The target is a HEPN domain-containing protein from Thermoproteaceae: MERWLVKAGRYRRYAQRSLAAGEYDLACFLAQQAGEFLLMALLIREAGAGPLTHSLYEMAKRLAQMKSAHVPEDVARCAKSLEEHYIQARYPDARLGPYEEWEAEECLRCLDLLWKWTDGLR

The starting design is a 64-residue minibinder: PTTVEDVRELMRADFDKVVSRVLDNEELFERLLARIKEKGGGGNPRVTWEARAEVEAEHLRANQ

In silico complex, binder last:
């Protein structure tokens, strides 16, 4: 739990640093990875193991189910949006053109929303 | 054999392994940001990909 949460926090800080530096693709990649590590930590705590998926939405649904909760609509949209960057920001030719500032800002907003929702599940 | 090309091949085969090493060390992360800026990045995944390979190769050579 601590190891995954510490890594999630580090990547969140790195995502914020990357956005501030104008490195928008890296910001989105780190935001997606931070969200994955966050959800993995919570799923390991609840089930003793995490799933073999990079889908933030699937992870969030499973966590909510285990906590007898639901994924709020805004969190669900953010999880679906953020998980796209697992591929798009990872490889050099996965998308046309560079990431823009508004995209990176949305990535960080989505990560923050996800983080706030999971805090409520503690 | 070039370390940069070896790193590129590893990144294609096991991206998470390479990314984990660069991002597990704050010094390496800061070097990555600086390298991307030097290359004229600004949100371009192609530039970020090359910068990662260079930073990782430099790190591996320094730790041989």
């Amino acid at each position: 739990m601590e190891r995954w949460l510490v890594k999630a926090g580090r990547y969140r800080r790195y995502a914020q640093r990357s956005l501030a530096a104008g490195e928008y693709d890296l910001a989105c990649f780190l935001a997606q990875q931070a969200g994955e590590f966050l959800l993995m930590a919570l799923l390991i705590r609840e089930a003793g193991a995490g799933p073999l998926t990079h889908s933030l939405y699937e992870m969030a649904k499973r966590l909510a189910q285990m906590k007898s909760a639901h994924v709020p609509e805004d969190v669900a949209r953010c999880a679906k949006s953020l998980e796209e960057h697992y591929i798009q920001a990872r490889y050099p030719d996965a998308r046309l053109g560079p990431y823009e500032e508004w995209e990176a800002e949305e990535c960080l907003r989505c990560l923050d929303l996800l983080w706030k929702w999971t805090d409520g599940l503690r | 054999p070039t370390t940069v090309e070896d790193v590129r091949e590893l990144m294609r085969a096991d991206f998470d392994k390479v990314v984990s090493r660069v991002l597990d060390n704050e010094e390496l992360f800061e070097r990555l940001l600086a390298r991307i800026k030097e290359k004229g990045g600004g949100g371009n995944p192609r530039v970020t990909w090359e910068a990662r390979a260079e930073v990782e190769a430099e790190h591996l050579r320094a730790n041989q």

The site is built from target helices and neighboring loops. The binder's second helix lies against target Tyr11, Phe29 and Leu30, with salt bridges to target Lys7, Arg10 and Arg90. Its third helix runs past target Tyr14, Arg17 and Glu23, while the following loop and fourth helix meet target Asp25, Tyr91, Pro92, Asp93 and Tyr99.

All structures and binding effects here, however plausible, are computed rather than measured. Each variant makes substitutions in the best binder so far, called the reference.

The first variant, V19A, shortens a second-helix valine that rests on target Phe29. It is predicted to bind better and becomes the reference. The alanine makes no steady contact, but binder Glu26 now lies against target Tyr14. The smaller side chain may let the helices settle differently.

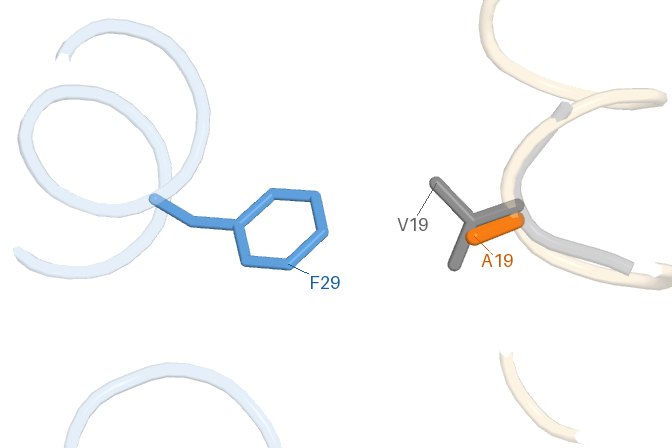
V19A beside target Phe29, with the old side chain in gray, the new one in orange and the target in blue. Throughout, dashed lines are the polar contacts of just the one model drawn; the discussion ignores those that don't recur across predictions.

S20R/E30R/R46K changes a serine grazing target Tyr11, a glutamate paired with target Arg17, and an arginine touching target Pro92 and Asp93. Computed binding is about the same, so the reference stays. Binder Arg20 reaches target Gln33 and Phe37, while positions 30 and 46 lose their salt bridges and binder Glu26 takes up target Arg17. Gains and losses may cancel.

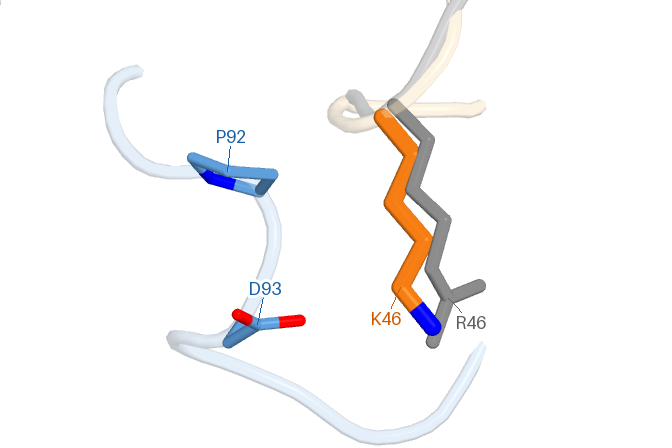
R46K with target Pro92 and Asp93.

F15D/L23I alters two hydrophobic residues of the second helix: the phenylalanine sits on target Phe29 and Arg90, the leucine on target Tyr11, Phe29 and Leu30. The calculation strongly disfavors it. Binder Asp15 pairs with target Arg90, but binder Asp16 loses that salt bridge, and neither new side chain reaches target Phe29. Lost hydrophobic packing is a likely cause.

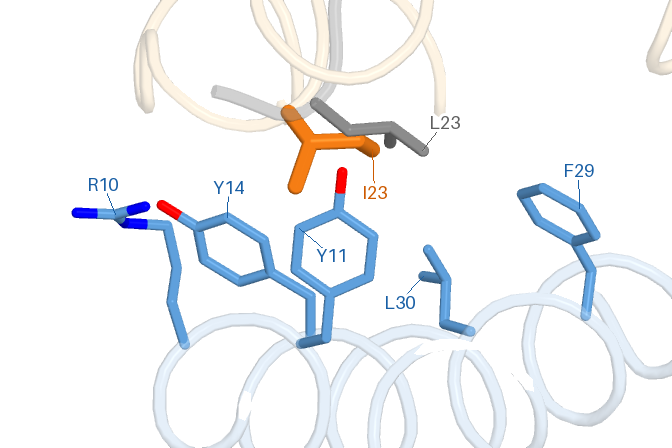
L23I among target Arg10, Tyr11, Tyr14, Phe29 and Leu30.

A34V/E56L replaces residues in the third and fourth helices that have no lasting contact with the target. The modelled interface improves, and both are carried forward. Neither new residue engages the target, although binder Glu26 moves from target Tyr14 to a salt bridge with target Arg17. The contacts do not readily explain the gain.

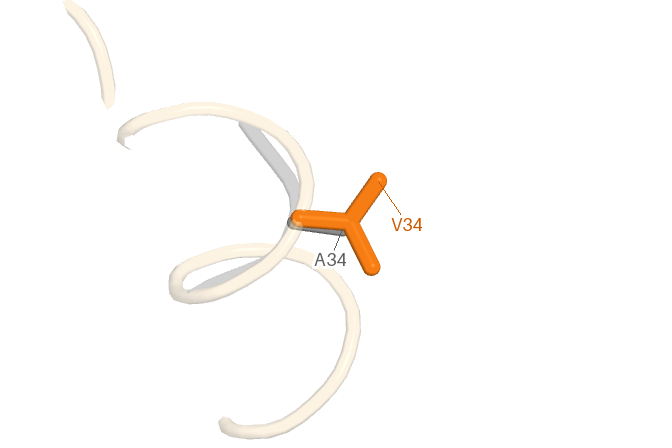
A34V, with no target residue near enough to draw.

A19G/L33R/G43M changes an alanine at the margin of contact, a leucine against target Ser18 and Glu23, and a loop glycine whose backbone bonds to that of target Tyr99. Predicted binding hardly moves, and the variant is set aside. Binder Arg33 pairs with target Glu23 and binder Met43 adds packing on target Tyr24 and Tyr99. However, binder Ile36 and Gly42 let go of that glutamate, perhaps offsetting the additions.

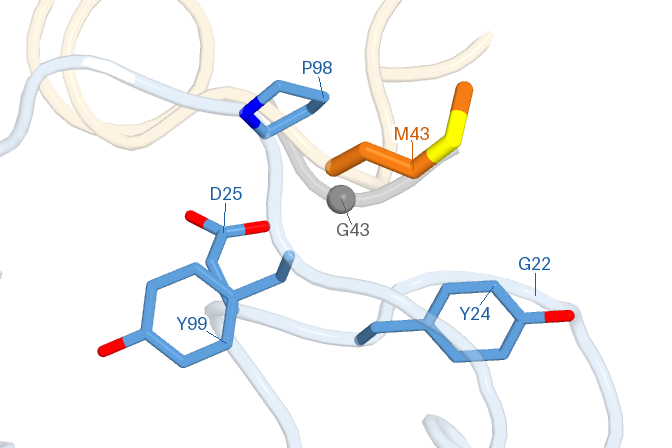
G43M with target Gly22, Tyr24, Asp25, Pro98 and Tyr99.

S20D/G43L/W49M involves the same glycine, the serine near target Lys7 and Tyr11, and a fourth-helix tryptophan lying on target Tyr91 and Pro92. Computed binding goes down sharply. Binder Asp20 gains polar bonds to both of its target neighbors and binder Leu43 keeps the backbone bond, but binder Met49 holds only target Pro92. Losing the broad indole ring is the likeliest cost, though it is not tested alone.

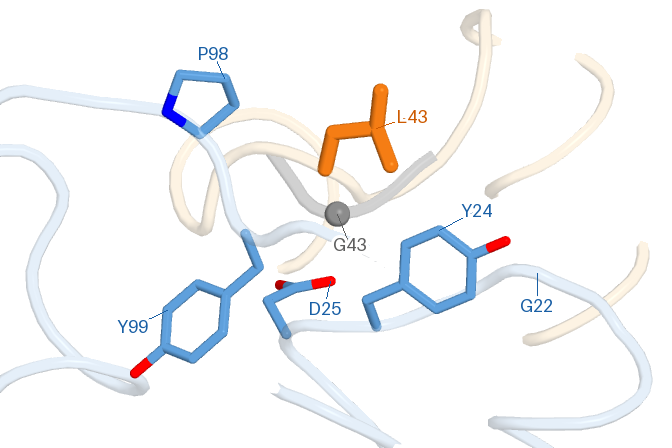
G43L with target Gly22, Tyr24, Asp25, Pro98 and Tyr99.

R46A/T48M/W49N replaces that tryptophan along with the arginine paired with target Asp93 and a threonine hydrogen-bonded to target Asp25. It is predicted to destabilize the complex greatly. The salt bridge, the threonine's bond and the tryptophan's packing all disappear. Binder Met48 touches target Asp25 and Leu26, and binder Asn49 bonds to the backbone of target Arg90, apparently too little to compensate.

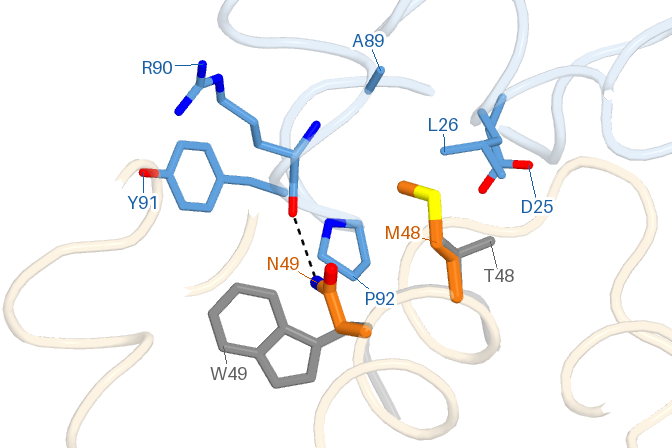
W49N and T48M with target Asp25, Leu26 and Ala89 through Pro92.

S20A removes the hydroxyl from the serine that brushes target Lys7 and Tyr11. The calculation is indifferent, and the reference stands. Alanine still skims the tyrosine, suggesting that the hydroxyl contributes little.

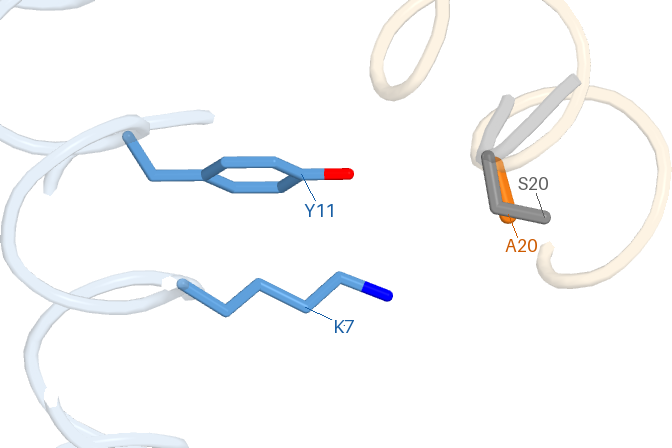
S20A near target Lys7 and Tyr11.

E30D shortens the third-helix acid paired with target Arg17. Predicted binding is essentially unchanged, so the substitution is not adopted here. Aspartate makes the same salt bridge, probably because the flexible arginine can meet either length.

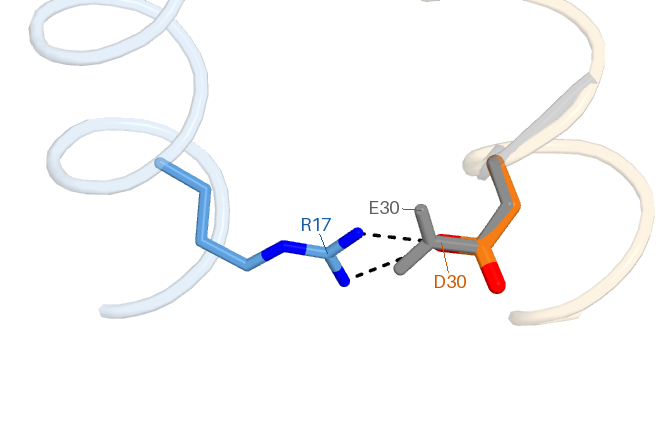
E30D with target Arg17.

E9R/I36M/T48S changes a first-helix glutamate with no target partner, an isoleucine against target Glu23, and the threonine bonded to target Asp25. The variant is predicted to bind worse. Yet binder Ser48 keeps the hydrogen bond and binder Met36 adds target Leu26, so the contacts leave the decline unexplained.

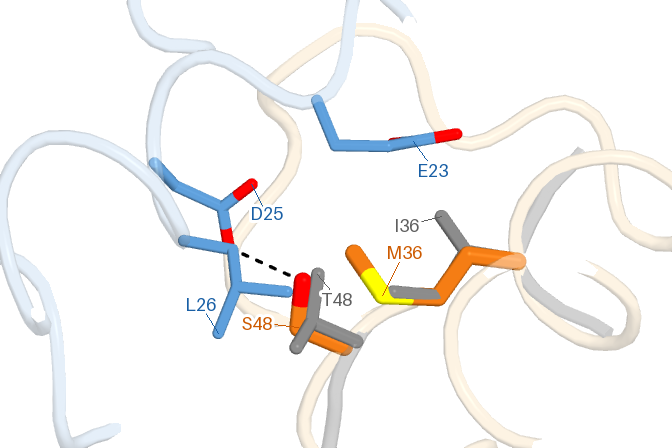
I36M and T48S with target Glu23, Asp25 and Leu26.

E26K/K37L/P45N reverses a charge paired with target Arg17, replaces a lysine skimming target Glu23, and removes a proline nestled against target Asp25 and Tyr99. The modelled interface deteriorates severely, and the binder can no longer be placed reliably. Repulsion from the arginine or loss of the rigid proline early in the fourth helix could be responsible, but both are guesses.

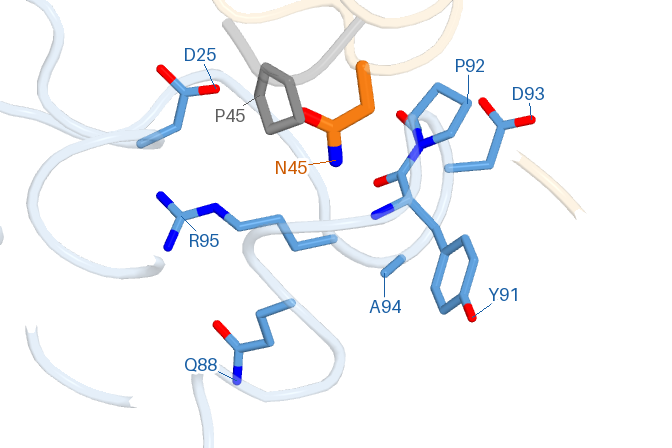
P45N, with the variant laid onto the earlier design's pose, near target Asp25, Gln88 and Tyr91 through Arg95.

E30D/K39L/R52W again shortens the acid facing target Arg17, and also replaces a lysine without steady contacts and a fourth-helix arginine that only just reaches target Leu26. It is predicted to stabilize the complex and becomes the reference. Binder Trp52 covers target Leu26 and Phe29, while binder Asp30 keeps its salt bridge and binder Leu39 stays out of contact. Elsewhere, binder Leu23 gains target Tyr14 and binder Asp24 releases target Lys7 and Tyr11. Since E30D alone is neutral, an aromatic ring on this hydrophobic patch is the most plausible source of the gain.

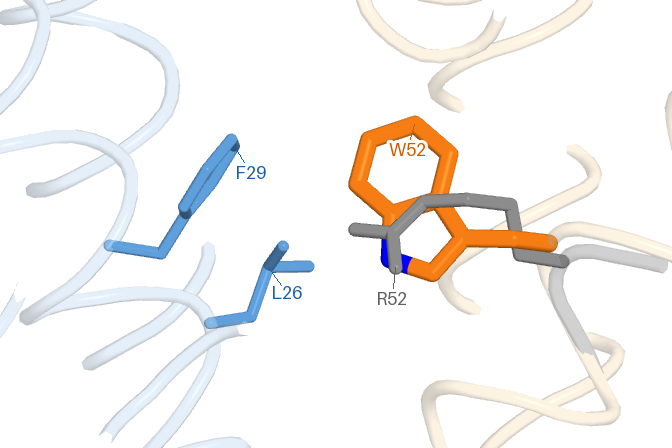
R52W with target Leu26 and Phe29.

S20T adds a methyl group to the serine beside target Lys7 and Tyr11. Computed binding stays level, and serine is retained. Threonine touches both just as lightly, as might be expected at the rim of the site.

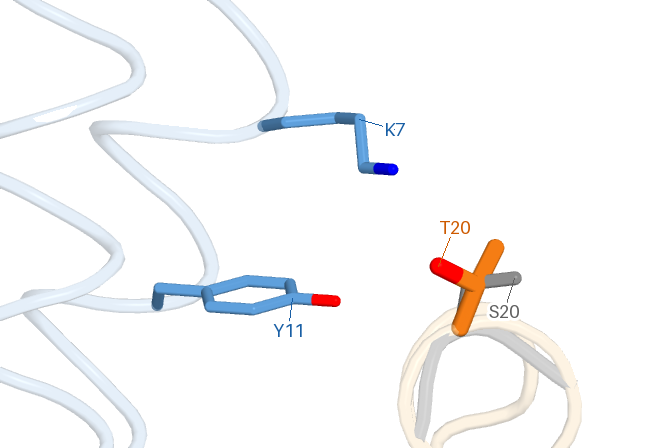
S20T near target Lys7 and Tyr11.

T48M/W49F changes the threonine bonded to target Asp25 and the tryptophan that now spans target Arg90, Tyr91 and Pro92. It is predicted to bind far worse. Methionine trades the hydrogen bond for packing, and phenylalanine retains only the proline. A smaller aromatic ring may be insufficient, although the two effects cannot be separated.

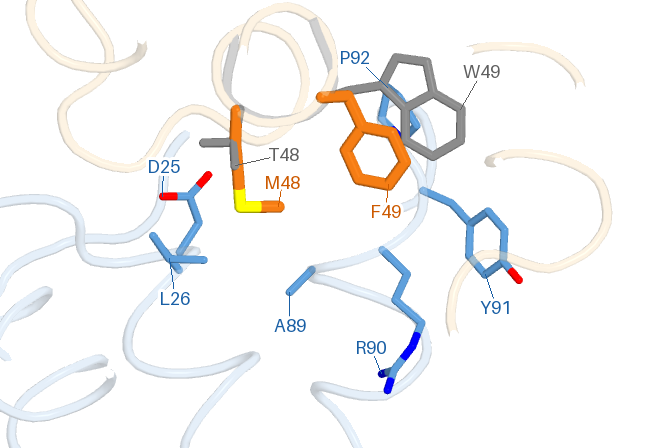
W49F and T48M with target Asp25, Leu26 and Ala89 through Pro92.

G42S gives a side chain to a loop glycine whose backbone bonds to target Glu23. The calculation shows no real preference, so glycine stays. Serine loses the bond and only brushes the surrounding target residues, which suggests that this bond is dispensable.

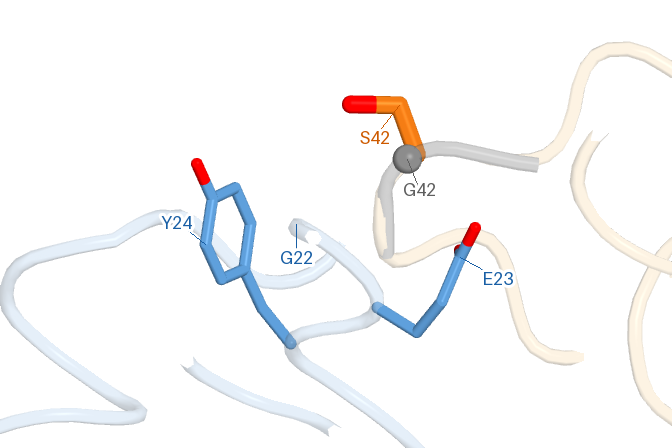
G42S with target Gly22, Glu23 and Tyr24.

A19V/D30E/L39K restores three starting residues, replacing an alanine now resting on target Phe29, the aspartate paired with target Arg17, and a leucine without a partner. Predicted binding is about equal, and the reference is kept. Valine and glutamate make the same contacts as the residues they replace. This points to binder Trp52 as the useful part of E30D/K39L/R52W, and suggests that alanine's earlier advantage at position 19 depends on its surroundings.

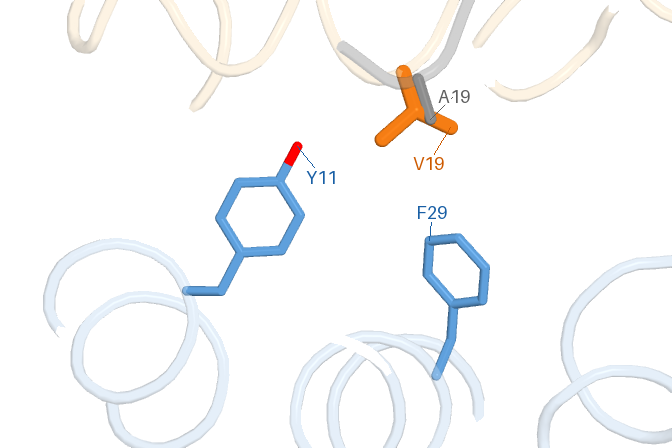
A19V with target Tyr11 and Phe29.

F15D, on its own, replaces the phenylalanine lying against target Phe29 and Arg90. Computed binding goes down steeply. The aspartate finds no steady partner, and binder Ala19 also slips off target Phe29. A short, charged side chain presumably cannot supply the ring's nonpolar surface, which could also account for the result of F15D/L23I.

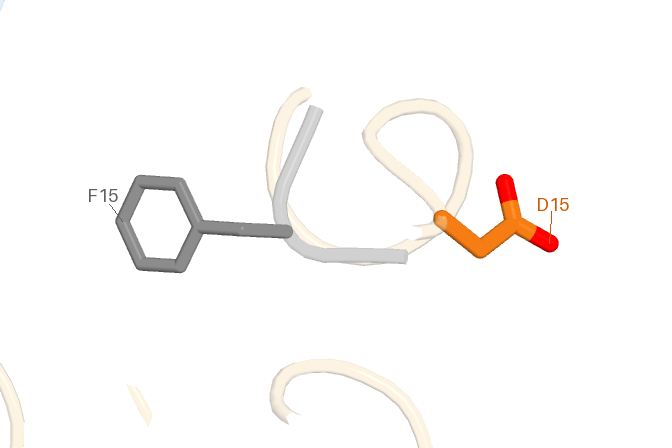
F15D, with the old binder laid onto the new pose and no target residue near enough to draw.

The best design overall carries V19A/E30D/A34V/K39L/R52W/E56L, has a confidently modelled interface, and is predicted to bind far better than the start: PTTVEDVRELMRADFDKVASRVLDNEELFDRLLVRIKELGGGGNPRVTWEAWAEVLAEHLRANQ

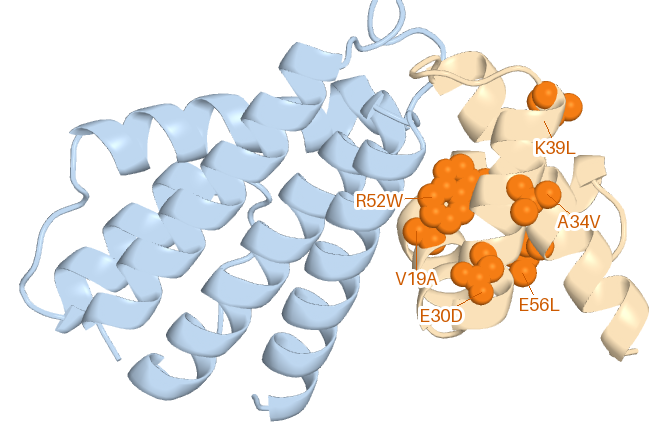
The final complex, with the target in pale blue, the binder in pale orange and side chains that differ from the start as orange spheres.

For this target, the predictions favor large aromatic side chains on the binder: Phe15 against target Phe29 and Arg90, Trp49 across target Arg90 to Pro92, and Trp52 over target Leu26 and Phe29. The evidence is most direct for binder Phe15, since the others change only alongside further substitutions. Binder Leu23 and Phe29 extend the nonpolar surface over target Tyr14 and Leu30.

Around that core, the favored design places acids at binder positions 16, 24, 26 and 30 opposite target arginines, and binder Arg46 opposite target Asp93. It also keeps binder Pro45 and Thr48 against target Asp25, and a backbone bond from binder position 43 to target Tyr99. Binder positions 20 and 42 tolerate small replacements, and position 30 accepts either acid. The calculations argue against an acid at position 15 and, less directly, against shrinking Trp49, replacing Thr48, or combining a positive charge at position 26 with the loss of Pro45. In the variants tried, extra contacts elsewhere do not rescue predicted binding once binder Phe15 or Trp49 is gone.